# Minibinder design against Sphingomonadaceae NusG

Target, putative transcription antitermination protein NusG: MAASRGQNALQWYVAETLPRQEHVAIQNLKRQQFKSFCPRFRKVKRHGRRVETVLAPLFPGYVFVSFDRDRHPWRSIYGTRGVKRLAGIDSARPWPVPEAAMQQILSRCEDGVVTKMADSFEPGQQVRLINGPFAQKIASVESLDDKGRVLILLEIMGHKRVLKVNEGSIMSCSAK

Starting binder, 78 residues: EEEEEIIITLQQAIDILKIPKAIGLGPLLNSREGIRAFLAYYIVAYDDDDDDEEYEELYEAFNKLFDENYDEILEQLQ

Backbone model:
């Protein structure tokens, strides 16, 4: 039965790859005309005292592939070099990636490389200090500056203190 | 100068890990050691050519940070 001409149900799926075979999987998926995507990030690499960055897979062992489950020969993906399987219940029932989650990944990338780290903190948010003399204390965010510094309000034994800390010195507390 | 080595904060790495959980790739995130390995992957600089005492110090510092904050990390990932 031919698929409906007016229905386009392209969705994103996840292909698990063999170790360090993300590039191979992408190359071979594209050769088969599947739109595919391997997000990468700039990972710090050291050679002695010199620090540099390299591009590494954001999710090692996983690539994204787009197809229409009803129209495209997606079952060929299981025989694609570099691909182990599609994530899903079984080989007949791959799970589509929620569209909102996929858009979160895509919106952070330029040319497949993460270029935007969203600010993790908002004014009024409770945070936990993870280093320094007040490690493990809970504070609230007062403001953020454009240099990655966060002004926090810390209460100790009924006394409020205002501190300026780097974003790397705090983490979110879980809401509720 | 040492501050330039750290590109991804602990909170940023946690936020990245929420994406695999939301899209059903979470089996690797079902254990303390799996979570440790993924966070270290984002945070700890690596040297793929040689063993390096400075790398070992960075990895040890990460392990302390992770172990001291594991309960909150786990709670955020649920």
């Amino acid at each position: 039965m031919a698929a409906s001409r007016g229905q386009n149900a392209l969705q994103w799926y996840v292909a698990e790859t063999l170790p360090r075979q993300e590039h191979v999987a992408i190359q071979n998926l594209k050769r088969q005309q599947f739109k595919s995507f391997c997000p990468r990030f700039r990972k710090v690499k050291r050679h002695g005292r010199r620090v540099e960055t390299v591009l590494a897979p954001l999710f090692p062992g996983y690539v994204f592939v787009s197809f229409d489950r009803d129209r495209h020969p997606w079952r060929s993906i299981y025989g694609t070099r570099g691909v182990k399987r599609l994530a899903g219940i079984d080989s007949a029932r791959p799970w589509p990636v929620p569209e909102a989650a996929m858009q979160q990944i895509l919106s952070r990338c330029e040319d497949g490389v993460v270029t935007k780290m969203a600010d993790s903190f908002e004014p009024g948010q409770q945070v936990r200090l993870i280093n320094g003399p007040f490690a493990q204390k809970i504070a609230s965010v007062e403001s953020l500056d454009d240099k990655g510094r966060v002004l926090i309000l810390l209460e100790i034994m009924g006394h409020k203190r205002v501190l300026k800390v780097n974003e790397g010195s705090i983490m979110s507390c879980s809401a509720k | 100068e040492e501050e330039e080595e750290i590109i991804i904060t602990l909170q940023q790495a946690i936020d990245i890990l929420k994406i695999p959980k939301a899209i059903g790739l979470g089996p690797l995130l079902n254990s303390r050691e799996g979570i440790r390995a993924f966070l270290a992957y984002y945070i700890v600089a690596y040297d793929d050519d040689d063993d390096d005492e400075e790398y070992e110090e960075l990895y040890e510092a990460f392990n302390k940070l992770f172990d001291e904050n594991y309960d909150e990390i786990l709670e955020q990932l649920q």

## The site

The binder starts with helix 1 against a hydrophobic patch around target L58, F59 and Y62. Helix 2 and the acidic loop after it follow the target strand from F41 to H47, while helix 3 lies near target R128, I130 and M171.

Every structure and binding effect described here is a computed prediction, not a measurement. Each candidate is made from, and compared with, the best design so far, called the template.

## Helix 1 and the acidic loop

The first candidate is P20→Y + D47→Y. Binder P20 touches target F59, and D47 touches target R46. The model suggests that the pair leaves affinity far lower than before. Y20 adds target Y62 and Y47 hydrogen-bonds to R46, but the binder shifts, losing target I130, F121 and G168. Those losses may outweigh the gains.

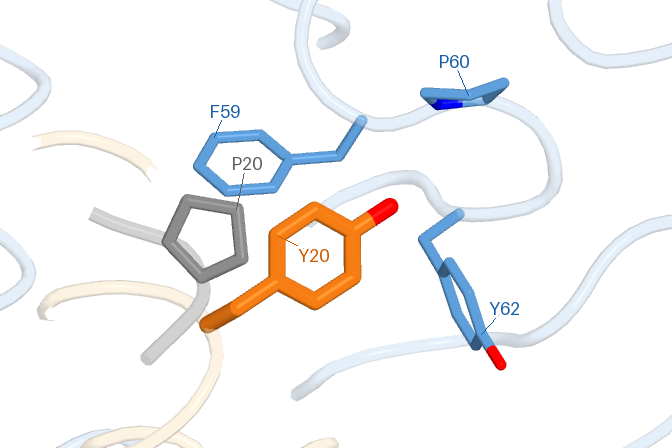
P20→Y near target F59, P60 and Y62, with the old side chain gray, the new one orange and the target blue. Here and below, any dashes link polar atoms that lie close in one sampled model; the discussion ignores those that don't recur across predictions.

D15→E + P20→Y changes the same proline and binder D15, which has no stable partner. With these edits, the binder is predicted to outperform the template, and replaces it. Y20 spans target F59 and Y62, while E15 grazes target S120. Aromatic packing plausibly helps, casting suspicion on Y47 in the previous candidate, though E15 may contribute.

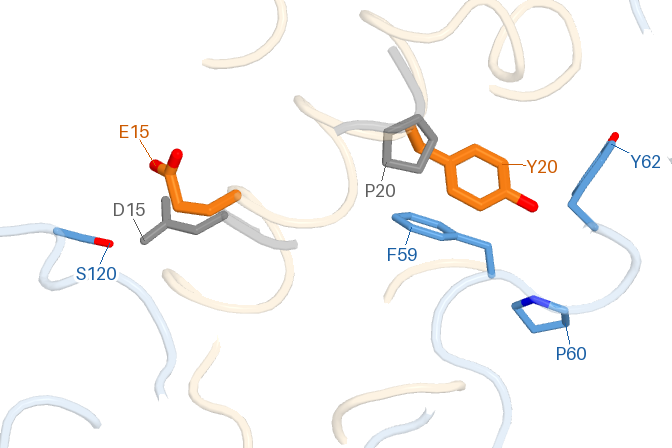
D15→E + P20→Y near target F59, Y62 and S120.

In T9→K + Y46→D + D47→Y, binder T9 starts against target G168, Y46 pairs with the backbone of target V44, and D47 hydrogen-bonds to target H47. Predicted annotation: affinity-reducing. D46 forms a salt bridge with target K43, but K9 finds no partner and Y47 turns to target R46. The binder shifts and its I8 leaves target F41, a possible cost.

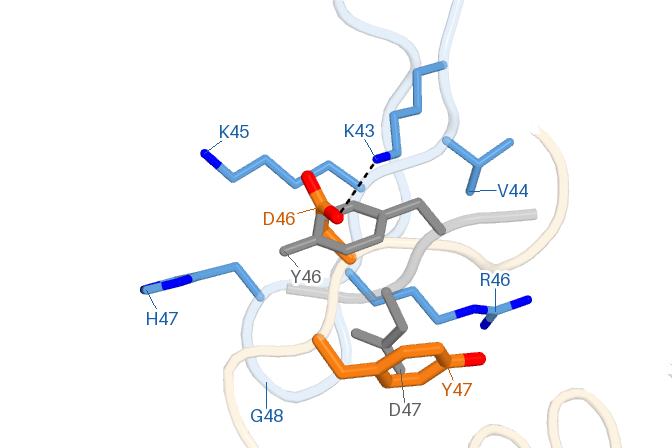
Y46→D + D47→Y along target K43 to G48.

D47→Y + E54→W + E72→N combines the loop edit with two in helix 3. Binder E54 skims target R46; E72 touches target M171 and C173 and hydrogen-bonds to the S174 backbone. This variant's modelled binding falls far below the template's. Both new rings meet R46, while N72 keeps only M171. Losing acids near target arginines may be costly.

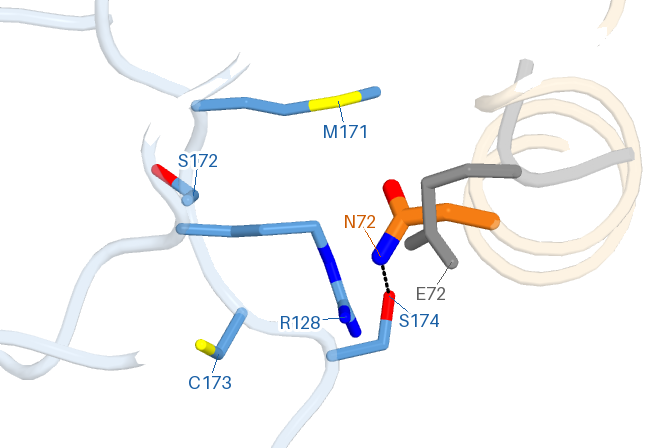
E72→N near target R128, M171, C173 and S174.

## The aromatic contacts and the N-terminal segment

Y20→F + Y41→K alters two tyrosines. Binder Y20 covers target F59 and Y62; Y41 lies against target F41, K43 and P60 and hydrogen-bonds to the P57 backbone. The model suggests much lower affinity. F20 preserves its contacts, whereas K41 retains only a backbone bond to K43. The missing ring at 41 is the likelier cause.

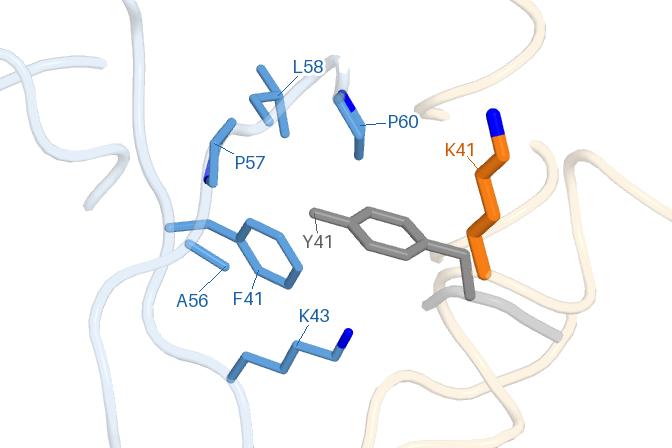
Y41→K near target F41, K43, P57 and P60.

Next is I8→F + I23→Q + D47→H + E54→T. Binder I8 touches target F41 and M117, I23 touches target F64 and V97, and the two acids sit by target H47 and R46. With these edits, the binder is predicted to underperform the template badly. It cannot be placed reliably, so contacts offer no explanation, though polar glutamine seems ill suited to I23's hydrophobic surroundings.

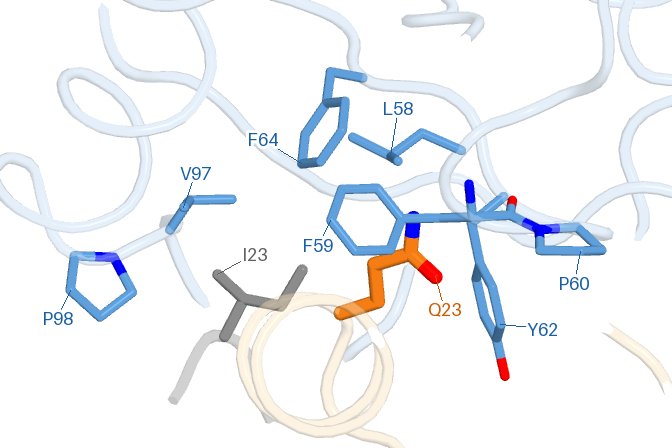
I23→Q, laid onto the template's pose, near target F59, F64 and V97.

I7→M + T9→K edits the N-terminal loop, where binder I7 brushes target V44 and T9 meets target G168. Computed annotation: affinity-reducing. M7 reaches target I130, G168 and M171, but K9 is again unpartnered and binder I6 and I8 leave target R42 and F41. The rearranged loop apparently gives up more than it gains.

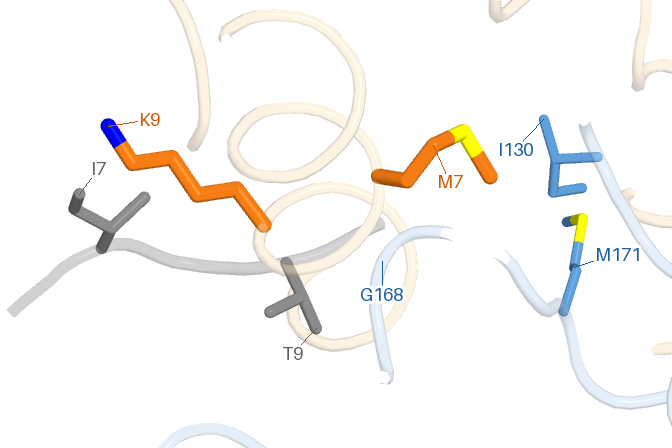
I7→M + T9→K near target I130, G168 and M171, with the old binder laid onto the new pose.

In I16→G + D48→Y + D52→S, binder I16 starts against target L58, F59 and M117, D48 has a salt bridge with target K45, and D52 has no lasting contact. The variant's predicted binding is far weaker than the template's, and its placement is uncertain. Glycine removes a hydrophobic side chain and tends to destabilize helices, but the lost charges could also matter.

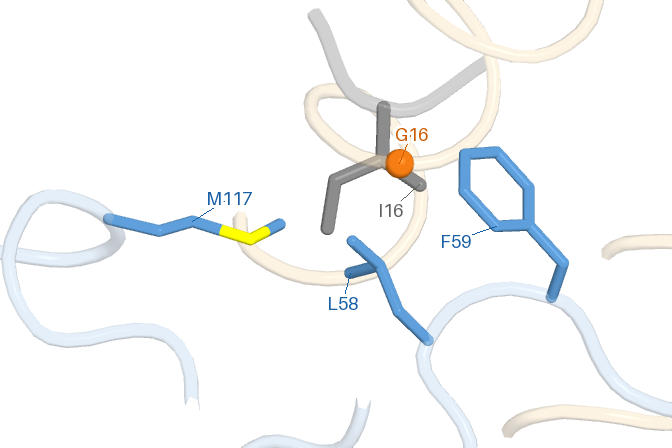
I16→G near target L58, F59 and M117.

Y41→F + E72→N revisits the binder tyrosine bonded to target P57 and the glutamate bonded to target S174. The model suggests that this leaves affinity far lower. F41 keeps a ring against target F41 and P60 but lacks the hydroxyl for the P57 bond, and N72 again holds only target M171. Either loss could be responsible.

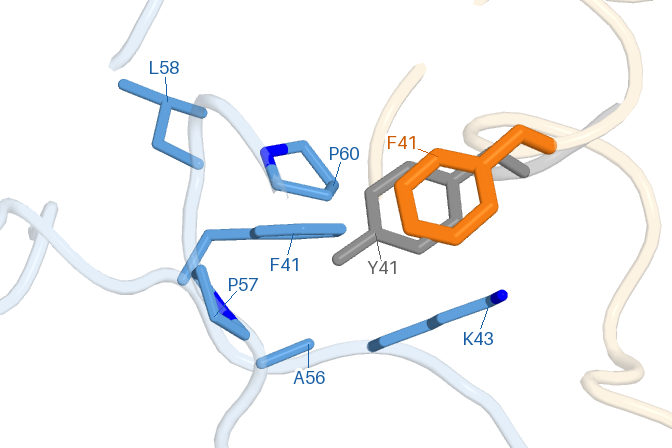
Y41→F near target F41, K43, P57 and P60.

E5→T + Y20→H replaces binder E5, which touches target V44, and the ring over target F59 and Y62. With both in place, the binder is expected to underperform the template. T5 has no regular partner, and H20 reaches only F59. A smaller, more polar ring may suit this patch less well, although its effect is not isolated.

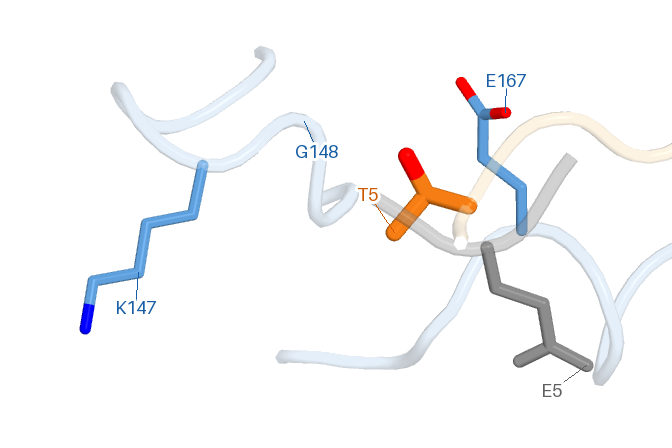
E5→T with target K147, G148 and E167, the old binder laid onto the new pose.

## The strand edge and neighboring helices

In A45→M + E75→T, binder A45 sits against target V44 and R46, and E75 only skims target S174 and K176. Predicted annotation: affinity-reducing. M45 keeps V44 but loses R46, while T75 stays peripheral. A long side chain may fit poorly against this strand.

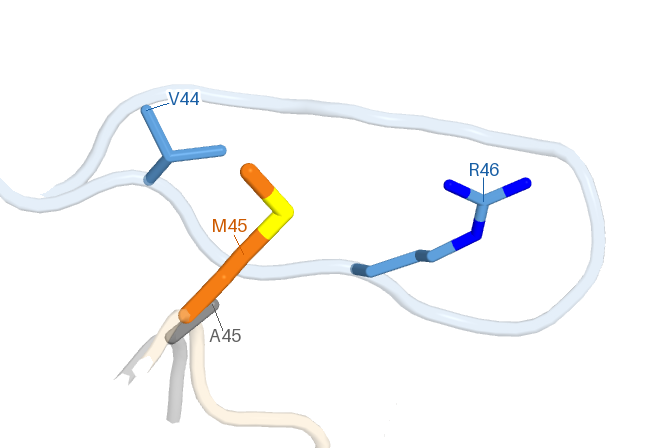
A45→M beside target V44 and R46.

E5→V + T9→H + Y42→M + L58→W follows. Binder E5 and T9 touch target V44 and G168, and binder L58 has no stable partner. Y42 meets target F41 and L58, hydrogen-bonding to the latter's backbone. This variant's computed binding falls far short of the template's. The binder shifts: H9 and W58 meet target R46, while M42 trades the tyrosine's contacts for target P60. Losing that anchor may contribute.

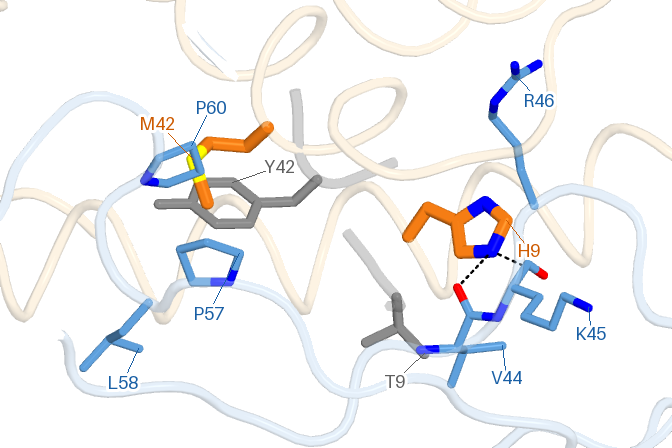
Y42→M + T9→H near target V44, R46, L58 and P60, with the old binder laid onto the new pose.

I16→V + G24→Y + A45→P + E75→R spans the interface. Binder I16 touches target L58, F59 and M117, G24 has no partner, A45 meets target V44 and R46, and E75 skims target S174. The model suggests higher affinity, and this becomes the template. V16 and P45 preserve their contacts, Y24 reaches target P98, and R75 rests on S174. Binder I23 and L25 gain F59, though Y20 loses target Y62. Added packing or a proline-stiffened loop could explain the gain.

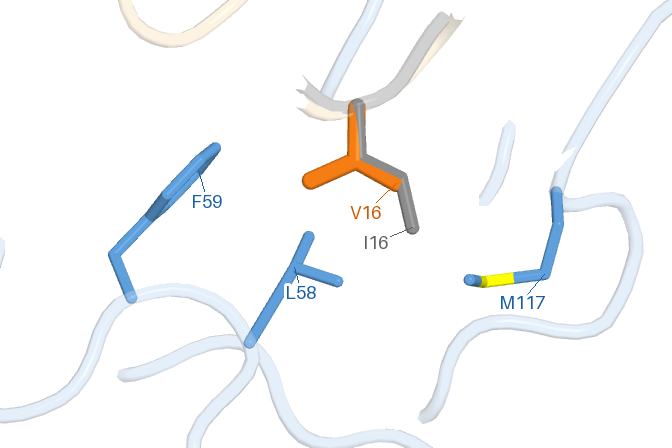
I16→V near target L58, F59 and M117.

I19→L + Y24→G + Y46→D includes a reversal at position 24, whose ring touches target P98. Binder I19 meets target F59 and I105; Y46 lies along target K43 and K45, paired with the strand's backbone. The edited binder is predicted to outperform the template and takes its place. L19 adds target Q104, and G24 grazes target W95. D46 keeps the pairing and adds a salt bridge to K43. An acid plausibly suits this basic strand, so the earlier setback with D46 may have come from K9 or Y47.

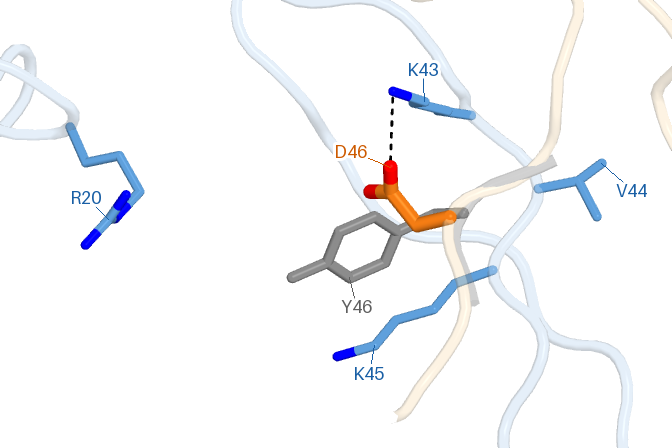
Y46→D near target R20, K43, V44 and K45.

## The flanks of the helices

In L10→W + E15→Y + L28→M, binder L10 starts against target I130 and M171, E15 against target A118, and L28 against target Y62. Modelled annotation: strongly affinity-reducing. W10 retains its partners and Y15 hydrogen-bonds to target Q104 and R108, while M28 loses Y62. The contacts do not readily explain so large a drop.

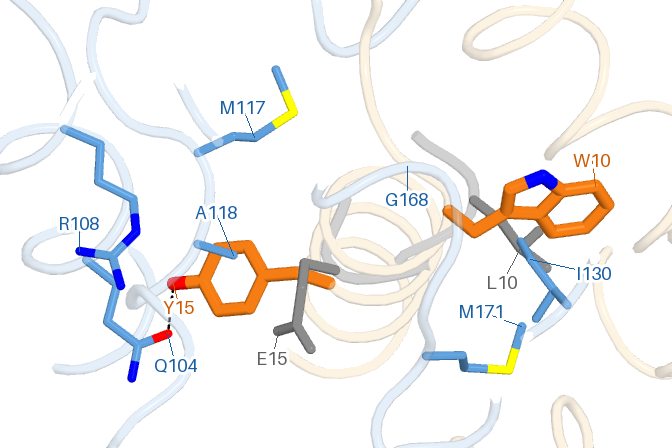
L10→W + E15→Y near target Q104, R108, I130 and M171.

N30→A + L39→A trims two binder residues with no consistent target contact. The variant's predicted binding roughly parallels the template's, and the template stays. Neither alanine engages the target, which probably explains the small effect.

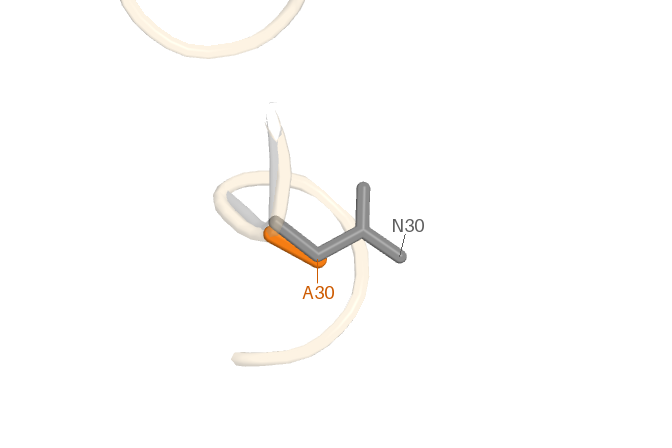
N30→A, with no target residue close enough to draw.

In Y42→V + L65→M + E72→M, binder Y42 starts against target F41 and L58, L65 touches target I130, and E72 has a salt bridge with target R128. The model suggests far lower affinity. V42 keeps only F41, M65 moves to target M171, and M72 disengages. Losing both the tyrosine's backbone bond and the salt bridge is a likely reason.

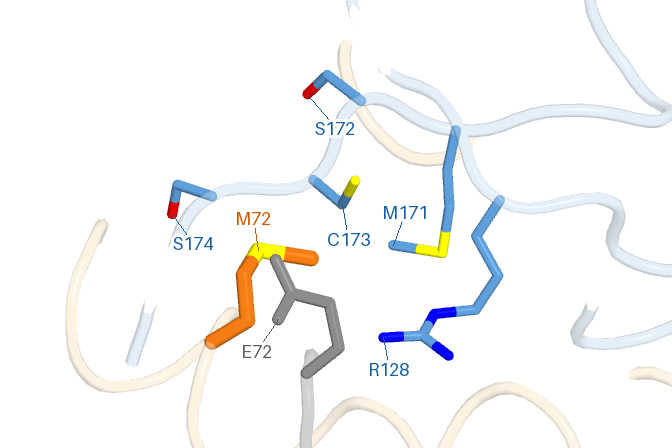
E72→M near target R128, M171 and C173.

## The resulting binder

The best design carries D15→E + I16→V + I19→L + P20→Y + A45→P + Y46→D + E75→R. It is predicted to bind far better than the start, with a confidently modelled interface.

Final sequence: EEEEEIIITLQQAIEVLKLYKAIGLGPLLNSREGIRAFLAYYIVPDDDDDDDEEYEELYEAFNKLFDENYDEILRQLQ

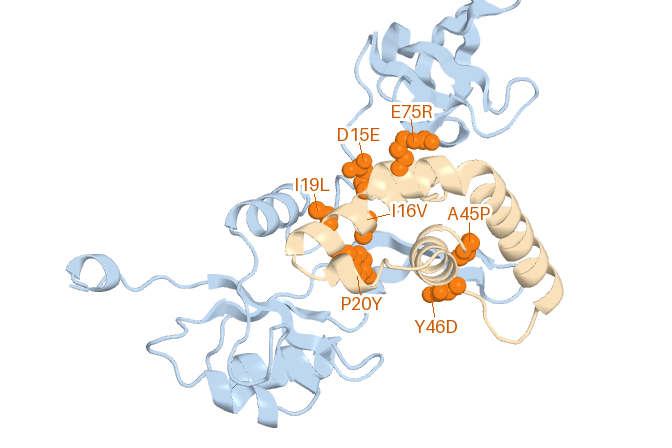
The final complex, target pale blue and binder pale orange, with side chains that differ from the start as orange spheres.

## What the target wants

Edits always came in groups, so single-position preferences are inferences. Around target L58 and F59, the predictions favor aliphatic side chains at binder positions 16, 19 and 23, with tyrosine at 20. They favor tyrosines at binder 41 and 42, which combine ring packing with hydrogen bonds to the target backbone.

Along target K43 to H47, they favor a compact binder residue at 45, such as proline, followed by aspartates at 46 to 48. Near target R128, I130 and M171, they favor keeping binder L10 and E72.

Changes to avoid, judging by the predicted setbacks, are lysine at binder 9, glycine at 16, a ring at 47, and replacement of Y41, Y42 or E72. New local contacts tend not to pay off when established ones are lost elsewhere.